# Mutating a nanobody against a DUF6504 protein from Arthrobacter mobilis

The starting design was a 113-residue nanobody that sat across several strands and neighbouring loops of its target, a DUF6504 domain-containing protein from Arthrobacter mobilis. All structures and binding effects described here were computed, not measured. Numbering is sequential along each chain, without an antibody scheme.

Target sequence: MTAMMQETTTAALDEPAEIRFGARGEPLAVRWRDRVWPVAGEVQHWFGRRPWWKAGLPGGRGRASLVETEFWRLPVRAAATSPLRTLELCRDPRTEGWRLAKVTDAA

Starting nanobody: DVQLQASGGGSVQAGGSLRLSCVASQNLPEGYRLGWYRQVPGSQRERVALIALGKIYYAGSVEGRFTISRDNAKNSIYLQMNNLKPEDSAVYYCRAENNRNYWGQGTQVTVSS

Predicted complex (target, then binder):
Amino acid sequence: MTAMMQETTTAALDEPAEIRFGARGEPLAVRWRDRVWPVAGEVQHWFGRRPWWKAGLPGGRGRASLVETEFWRLPVRAAATSPLRTLELCRDPRTEGWRLAKVTDAA
Amino acid sequence: DVQLQASGGGSVQAGGSLRLSCVASQNLPEGYRLGWYRQVPGSQRERVALIALGKIYYAGSVEGRFTISRDNAKNSIYLQMNNLKPEDSAVYYCRAENNRNYWGQGTQVTVSS
Repeated sequence: MTAMMQETTTAALDEPAEIRFGARGEPLAVRWRDRVWPVAGEVQHWFGRRPWWKAGLPGGRGRASLVETEFWRLPVRAAATSPLRTLELCRDPRTEGWRLAKVTDAA
Repeated sequence: DVQLQASGGGSVQAGGSLRLSCVASQNLPEGYRLGWYRQVPGSQRERVALIALGKIYYAGSVEGRFTISRDNAKNSIYLQMNNLKPEDSAVYYCRAENNRNYWGQGTQVTVSS
């Protein structure tokens, strides 16, 4: 019964990133912290509601609003023999840029 | 480069309808992410509708009233806007994105009470 399960480590983030897409709209790589991470497996793509901070009016000062947000979950690795890391990215409705929201590593 | 030309804006009474068109200068294969956005002066540009990887998504404020569509033979993207409300008044922009972003010039929609 020993833990034959691989431990994973998940970090919540909010950092800019870029996704490079192929001609069919498939994600090929992520650029994050000036490094390129090739996609290395099955991807997940969905839309979900997520709170985003909006600057408010005086008296009704800033509050999060639920916004339909585009997500990707991308398995990546630096090289063919490197450990898999999973990047979860979302589309920022304020800038239309991609934000890296979670990183999951094998422990 | 892809050029996008938006048209079909105008003035309409609340409850009315308008259809926006956006014509691309070249074919837009299925890998393009195609959308309509709107902006009111002093606010950030807001996504209204999106076609991405064959799926269609709408902002909650327009769901059930607006319909995005594409016609590949005409290199065109449309936004059918029904049951218009004054809060739908804005400049509307079409967008096509793969690894580059292409924006159409805006077309004004004005909905009066």

The nanobody's Arg33, Arg95 and Glu97 formed salt bridges with the target's Glu70, Glu96 and Arg91, respectively. Its CDR2 covered target Gly25, His45, Phe47 and Trp72, while CDR3 reached target Phe21. From the framework, Tyr37, Gln44 and Arg47 met the target's Glu96, Arg94 and Glu68 backbone, in that order.

Each mutant was made from, and compared with, the template, meaning the best design up to that point. All mutations were in the nanobody.

## 1. N99T

N99T, in CDR3, decreased predicted affinity. The nanobody's Asn99 had hydrogen-bonded to the backbone of target Phe21 and also rested against that residue. Threonine kept the bond but lost the packing, perhaps because its short, branched side chain could not lie along the surface as the flat amide had.

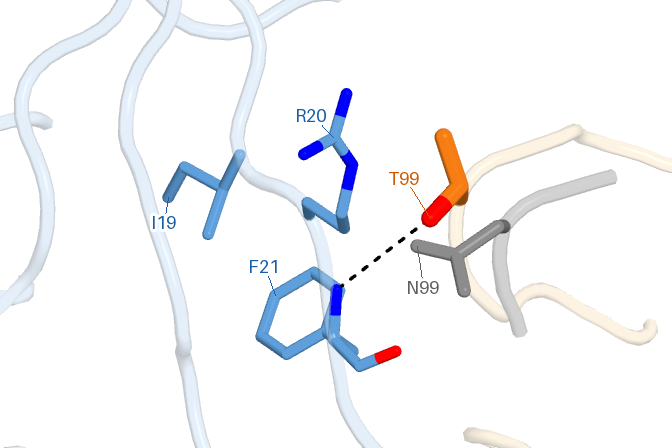
N99T beside target Ile19, Arg20 and Phe21, with the old side chain in gray, the new one in orange and the target in blue. In every panel, a dashed line is a polar contact in that particular model; some don't hold up in repeat predictions, and the text doesn't count them.

## 2. L53Q

The CDR2 mutation L53Q gave a far poorer predicted binder. The nanobody's Leu53 had nestled against target Gly25, His45 and Trp72, whereas the mutant could not be placed reliably. A longer side chain ending in an amide probably suited this partly aromatic patch badly, since burying an amide is costly without well-placed partners.

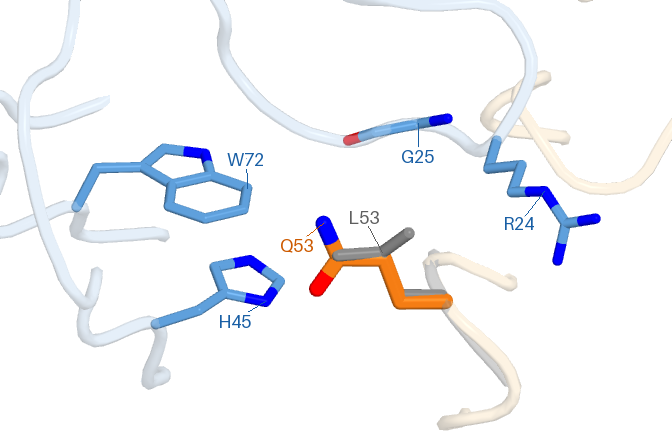
L53Q, laid onto the template's pose, with target Arg24, Gly25, His45 and Trp72.

## 3. L53A and N101T

Predicted affinity fell when L53A in CDR2 was paired with N101T in CDR3. Alanine only grazed target His45, giving up leucine's contacts with Gly25 and Trp72. Neither asparagine nor threonine at nanobody position 101 engaged the target consistently, so the lost packing was the likelier cause, although the pair did not isolate it.

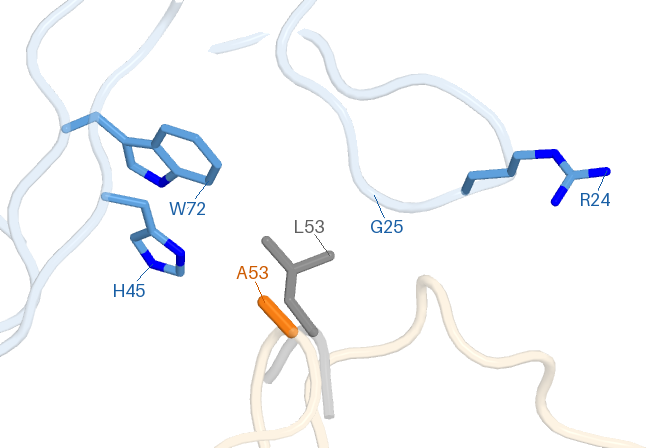
L53A with target Arg24, Gly25, His45 and Trp72.

## 4. L53G and Y58S

Two CDR2 mutations, L53G and Y58S, together made a poorer predicted binder. Glycine replaced leucine's packing with a faint touch on target Arg24, and serine lost tyrosine's marginal contact with target Glu68. The nanobody's Tyr57 gained packing and a hydrogen bond with target His45, but its Tyr37 and Arg95 stopped packing against target Glu96, and its Asn99 against target Phe21. The binder seemed to have shifted, and either mutation could have contributed.

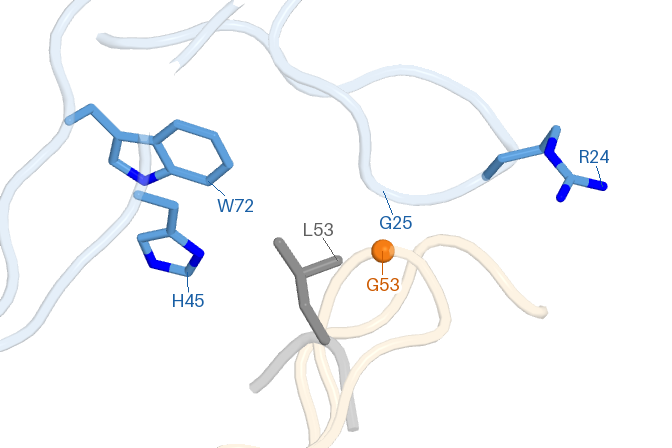
L53G with target Arg24, Gly25, His45 and Trp72.

## 5. R33Q

With R33Q in CDR1, predicted affinity decreased. The nanobody's Arg33 had formed a salt bridge with target Glu70, despite lying near the like-charged target Arg91. The shorter, neutral glutamine merely brushed those two, along with target Phe21 and Trp72. Packing of nanobody Tyr37 and Arg95 against target Glu96 also disappeared. The salt bridge was apparently worth more than any relief from repulsion.

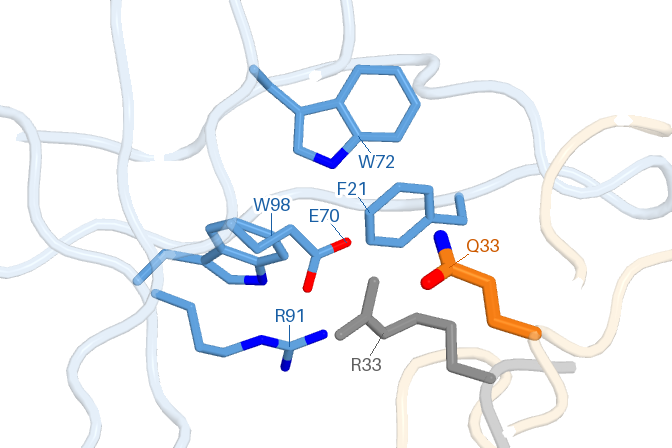
R33Q among target Phe21, Glu70, Trp72, Arg91 and Trp98.

## 6. R33W and Y57K

Combining R33W in CDR1 with Y57K in CDR2 sharply decreased predicted affinity. No dependable pose emerged. Tryptophan could not reproduce arginine's salt bridge with target Glu70, and lysine removed the ring that had leaned on target Phe47. The first loss echoed R33Q, but the two effects could not be separated.

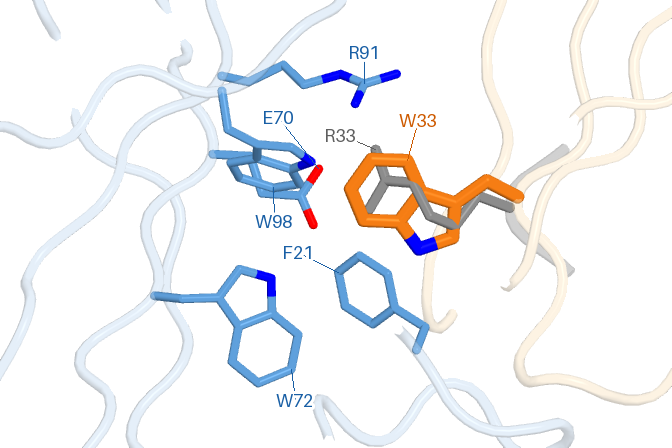
R33W among target Phe21, Glu70, Trp72, Arg91 and Trp98.

## 7. L53T and Y57F

The CDR2 pair L53T and Y57F left predicted affinity about the same. Threonine retained leucine's packing against target Gly25 and, while no longer covering Trp72, hydrogen-bonded to His45. Phenylalanine met target Phe47 as tyrosine had, and the nanobody's Lys55 gained a hydrogen bond to the backbone of target His45. A compact polar residue could therefore fit at position 53, possibly because its hydroxyl found a partner. The template was retained.

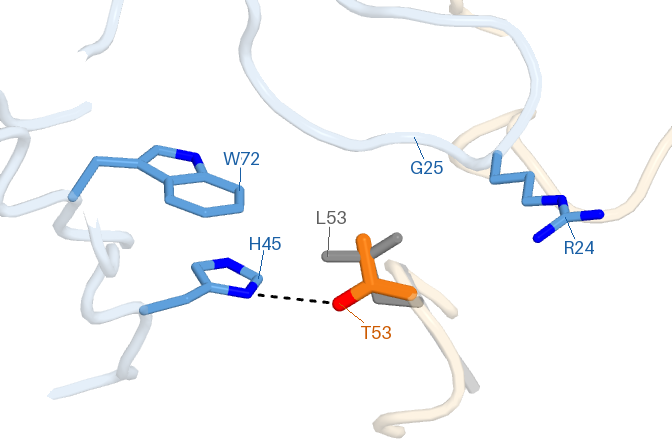
L53T with target Arg24, Gly25, His45 and Trp72.

## 8. L53N

L53N on its own produced a much poorer predicted binder. In place of leucine's fit against target Gly25, His45 and Trp72, there was no trustworthy pose. Asparagine is close to leucine in size and shape, which pointed to chemistry as the problem. Like glutamine, it presumably offered an amide that this patch could not satisfy.

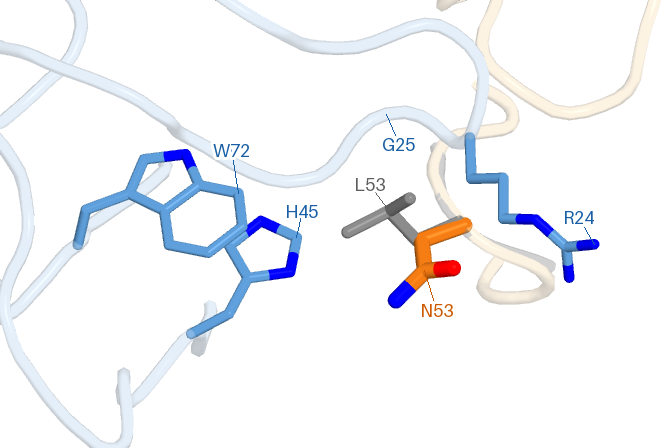
L53N, laid onto the template's pose, with target Arg24, Gly25, His45 and Trp72.

## 9. Y57F

Taken alone, Y57F made no appreciable difference to predicted affinity, and it was not kept. Either ring lay against target Phe47, so the tyrosine hydroxyl seemed dispensable. The bond from nanobody Lys55 to the backbone of target His45 reappeared, showing that it did not require L53T. By comparison with mutant 7, threonine at position 53 looked roughly neutral too.

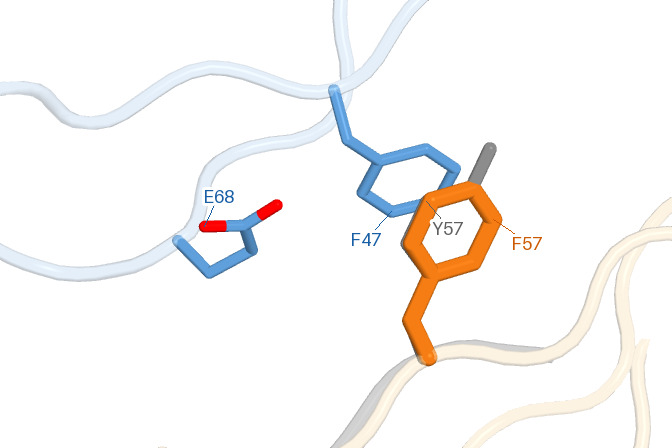
Y57F beside target Phe47 and Glu68.

## 10. Y57L

Predicted affinity increased with Y57L, and this mutant became the template. Where tyrosine had packed against target Phe47 alone, leucine contacted both Phe47 and Glu68, although the nanobody's Leu50 lost its own packing with Phe47. An aromatic ring was evidently unnecessary here, and an aliphatic side chain may have fitted better between the two target residues.

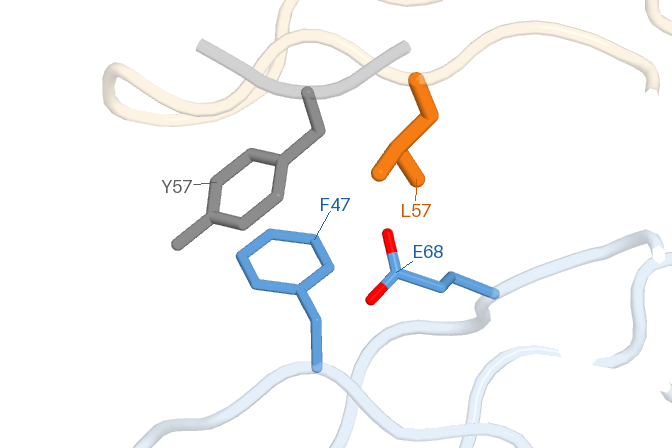
Y57L beside target Phe47 and Glu68.

## 11. R95N and E97D

The CDR3 double mutant R95N and E97D was a poorer predicted binder. Aspartate preserved glutamate's salt bridge with target Arg91, but asparagine lost both the packing and the salt bridge that arginine had made with target Glu96. The nanobody's Asn101 and Trp103 picked up contacts with that glutamate, and its Arg33 packed against target Glu70, without making up the difference. Losing Arg95 was the more plausible cause, though it was not tested alone.

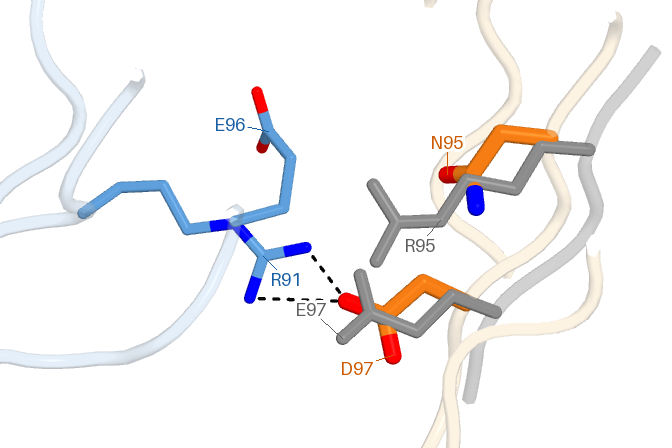
R95N and E97D opposite target Arg91 and Glu96.

## 12. N99I

A large drop in predicted affinity followed N99I in CDR3. In this template, the nanobody's Asn99 lay against target Arg20 and hydrogen-bonded to the Phe21 backbone. With isoleucine, the complex could not be modelled convincingly. Isoleucine is branched like threonine but has no side-chain hydrogen-bonding group, which may explain why it fared so badly beside exposed backbone.

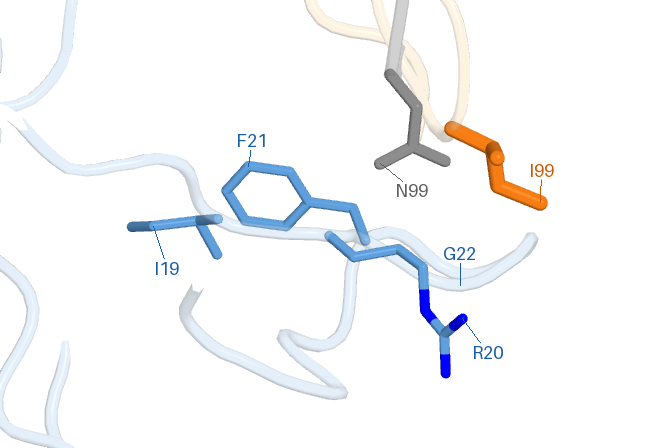
N99I beside target Ile19, Arg20, Phe21 and Gly22.

## 13. G31F

G31F, in CDR1, lowered predicted affinity. Glycine had only skimmed the target loop of Ala23, Arg24 and Gly25, and phenylalanine packed against all three. However, nanobody Arg33 lost its packing with target Phe21, and nanobody Leu53 with target Trp72. The ring may have acted as a wedge, gaining contact at the rim while loosening the centre.

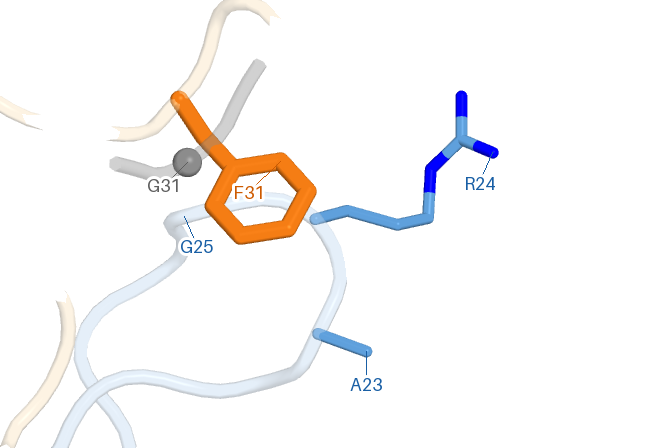
G31F against target Ala23, Arg24 and Gly25.

## 14. E30K and R33L

Together, the CDR1 mutations E30K and R33L yielded a far poorer predicted binder. The pose became too uncertain to interpret. The nanobody's Glu30 had lightly touched target Arg24, so lysine could have introduced repulsion. Leucine removed the arginine that had packed against target Phe21 and paired with target Glu70. Either change might have done the damage.

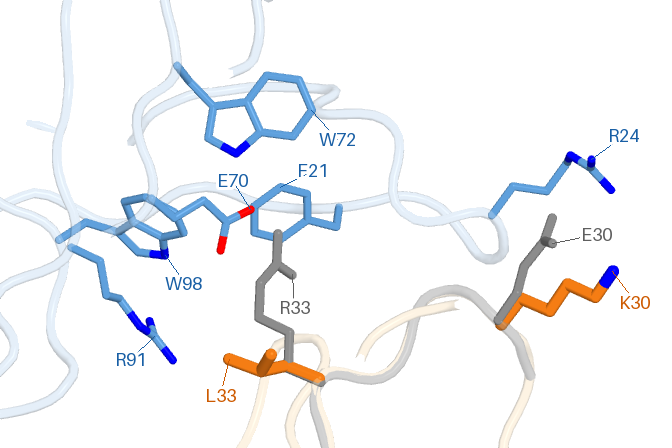
E30K and R33L, laid onto the template's pose, with target Phe21, Arg24, Glu70, Trp72 and Arg91.

## 15. L57R and N98L

L57R in CDR2 with N98L in CDR3 gave a better predicted binder, which became the template. Leucine at position 57 had packed against target Phe47 and Glu68. Arginine kept the Phe47 contact and formed a salt bridge with Glu68, its long stem and charged tip suiting that pair. At position 98, leucine settled against target Phe21, which asparagine had scarcely reached.

Elsewhere, nanobody Gly31 gained a backbone-to-backbone hydrogen bond with target Ala23, and nanobody Leu50 replaced Ala52 against target Phe47. The nanobody's Arg33 lost its packing with target Phe21 and came near target Arg91, while its Arg47 lost the bond to the target's Glu68 backbone. Both mutations made chemical sense, but neither could be credited separately.

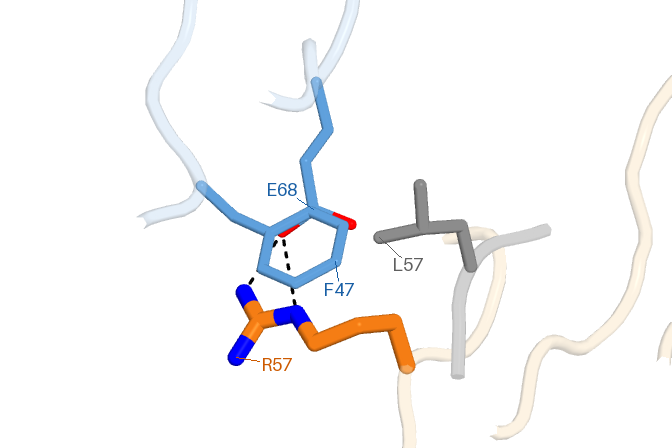
L57R beside target Phe47 and Glu68.

## 16. N101A

The CDR3 mutation N101A increased predicted affinity and was kept. Asparagine had made only glancing contact with target Arg91, and alanine made no lasting contact at all. The contacts did not explain the gain, although an effect on loop conformation was possible.

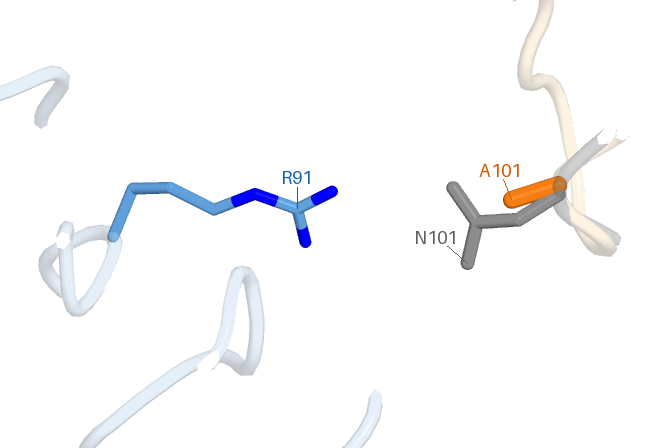
N101A near target Arg91.

## The final design and what the target favors

Mutant 16 was the best design overall, carrying Y57R (by way of leucine), N98L and N101A. It was a far better predicted binder than the starting nanobody, and its interface was modelled with confidence.

Final nanobody: DVQLQASGGGSVQAGGSLRLSCVASQNLPEGYRLGWYRQVPGSQRERVALIALGKIRYAGSVEGRFTISRDNAKNSIYLQMNNLKPEDSAVYYCRAELNRAYWGQGTQVTVSS

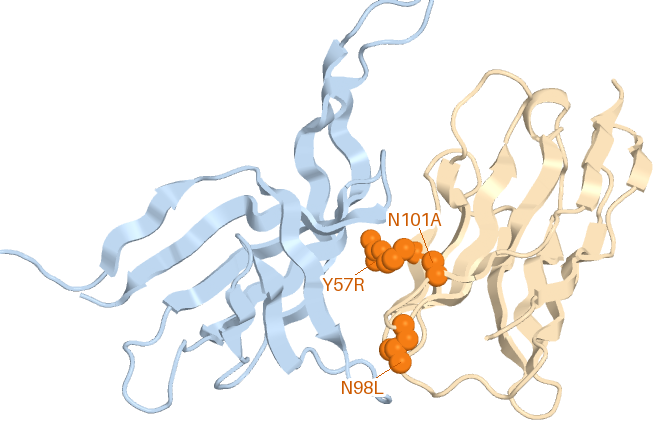
The whole final complex, with the target in pale blue, the nanobody in pale orange and side chains that differ from the start as orange spheres.

The predictions favored matched charges alongside close packing. On the nanobody, that meant arginine at 33 facing target Glu70, an acid at 97 facing target Arg91, and Arg95 with Tyr37 against target Glu96. Position 57 did well with leucine, and arginine there, accompanied by Leu98 against target Phe21, did better still by spanning target Phe47 and Glu68. Position 53 favored leucine against target Gly25, His45 and Trp72, with threonine tolerated. Asparagine at 99 and glycine at 31 suited the target's backbone around Phe21 and Ala23, and alanine was preferred to asparagine at 101.

The predictions argued against amides or very small residues at nanobody position 53, threonine or isoleucine at 99, and a bulky ring at 31. They also disfavored every mutant that gave up Arg33 or Arg95, although only Arg33 was tested alone.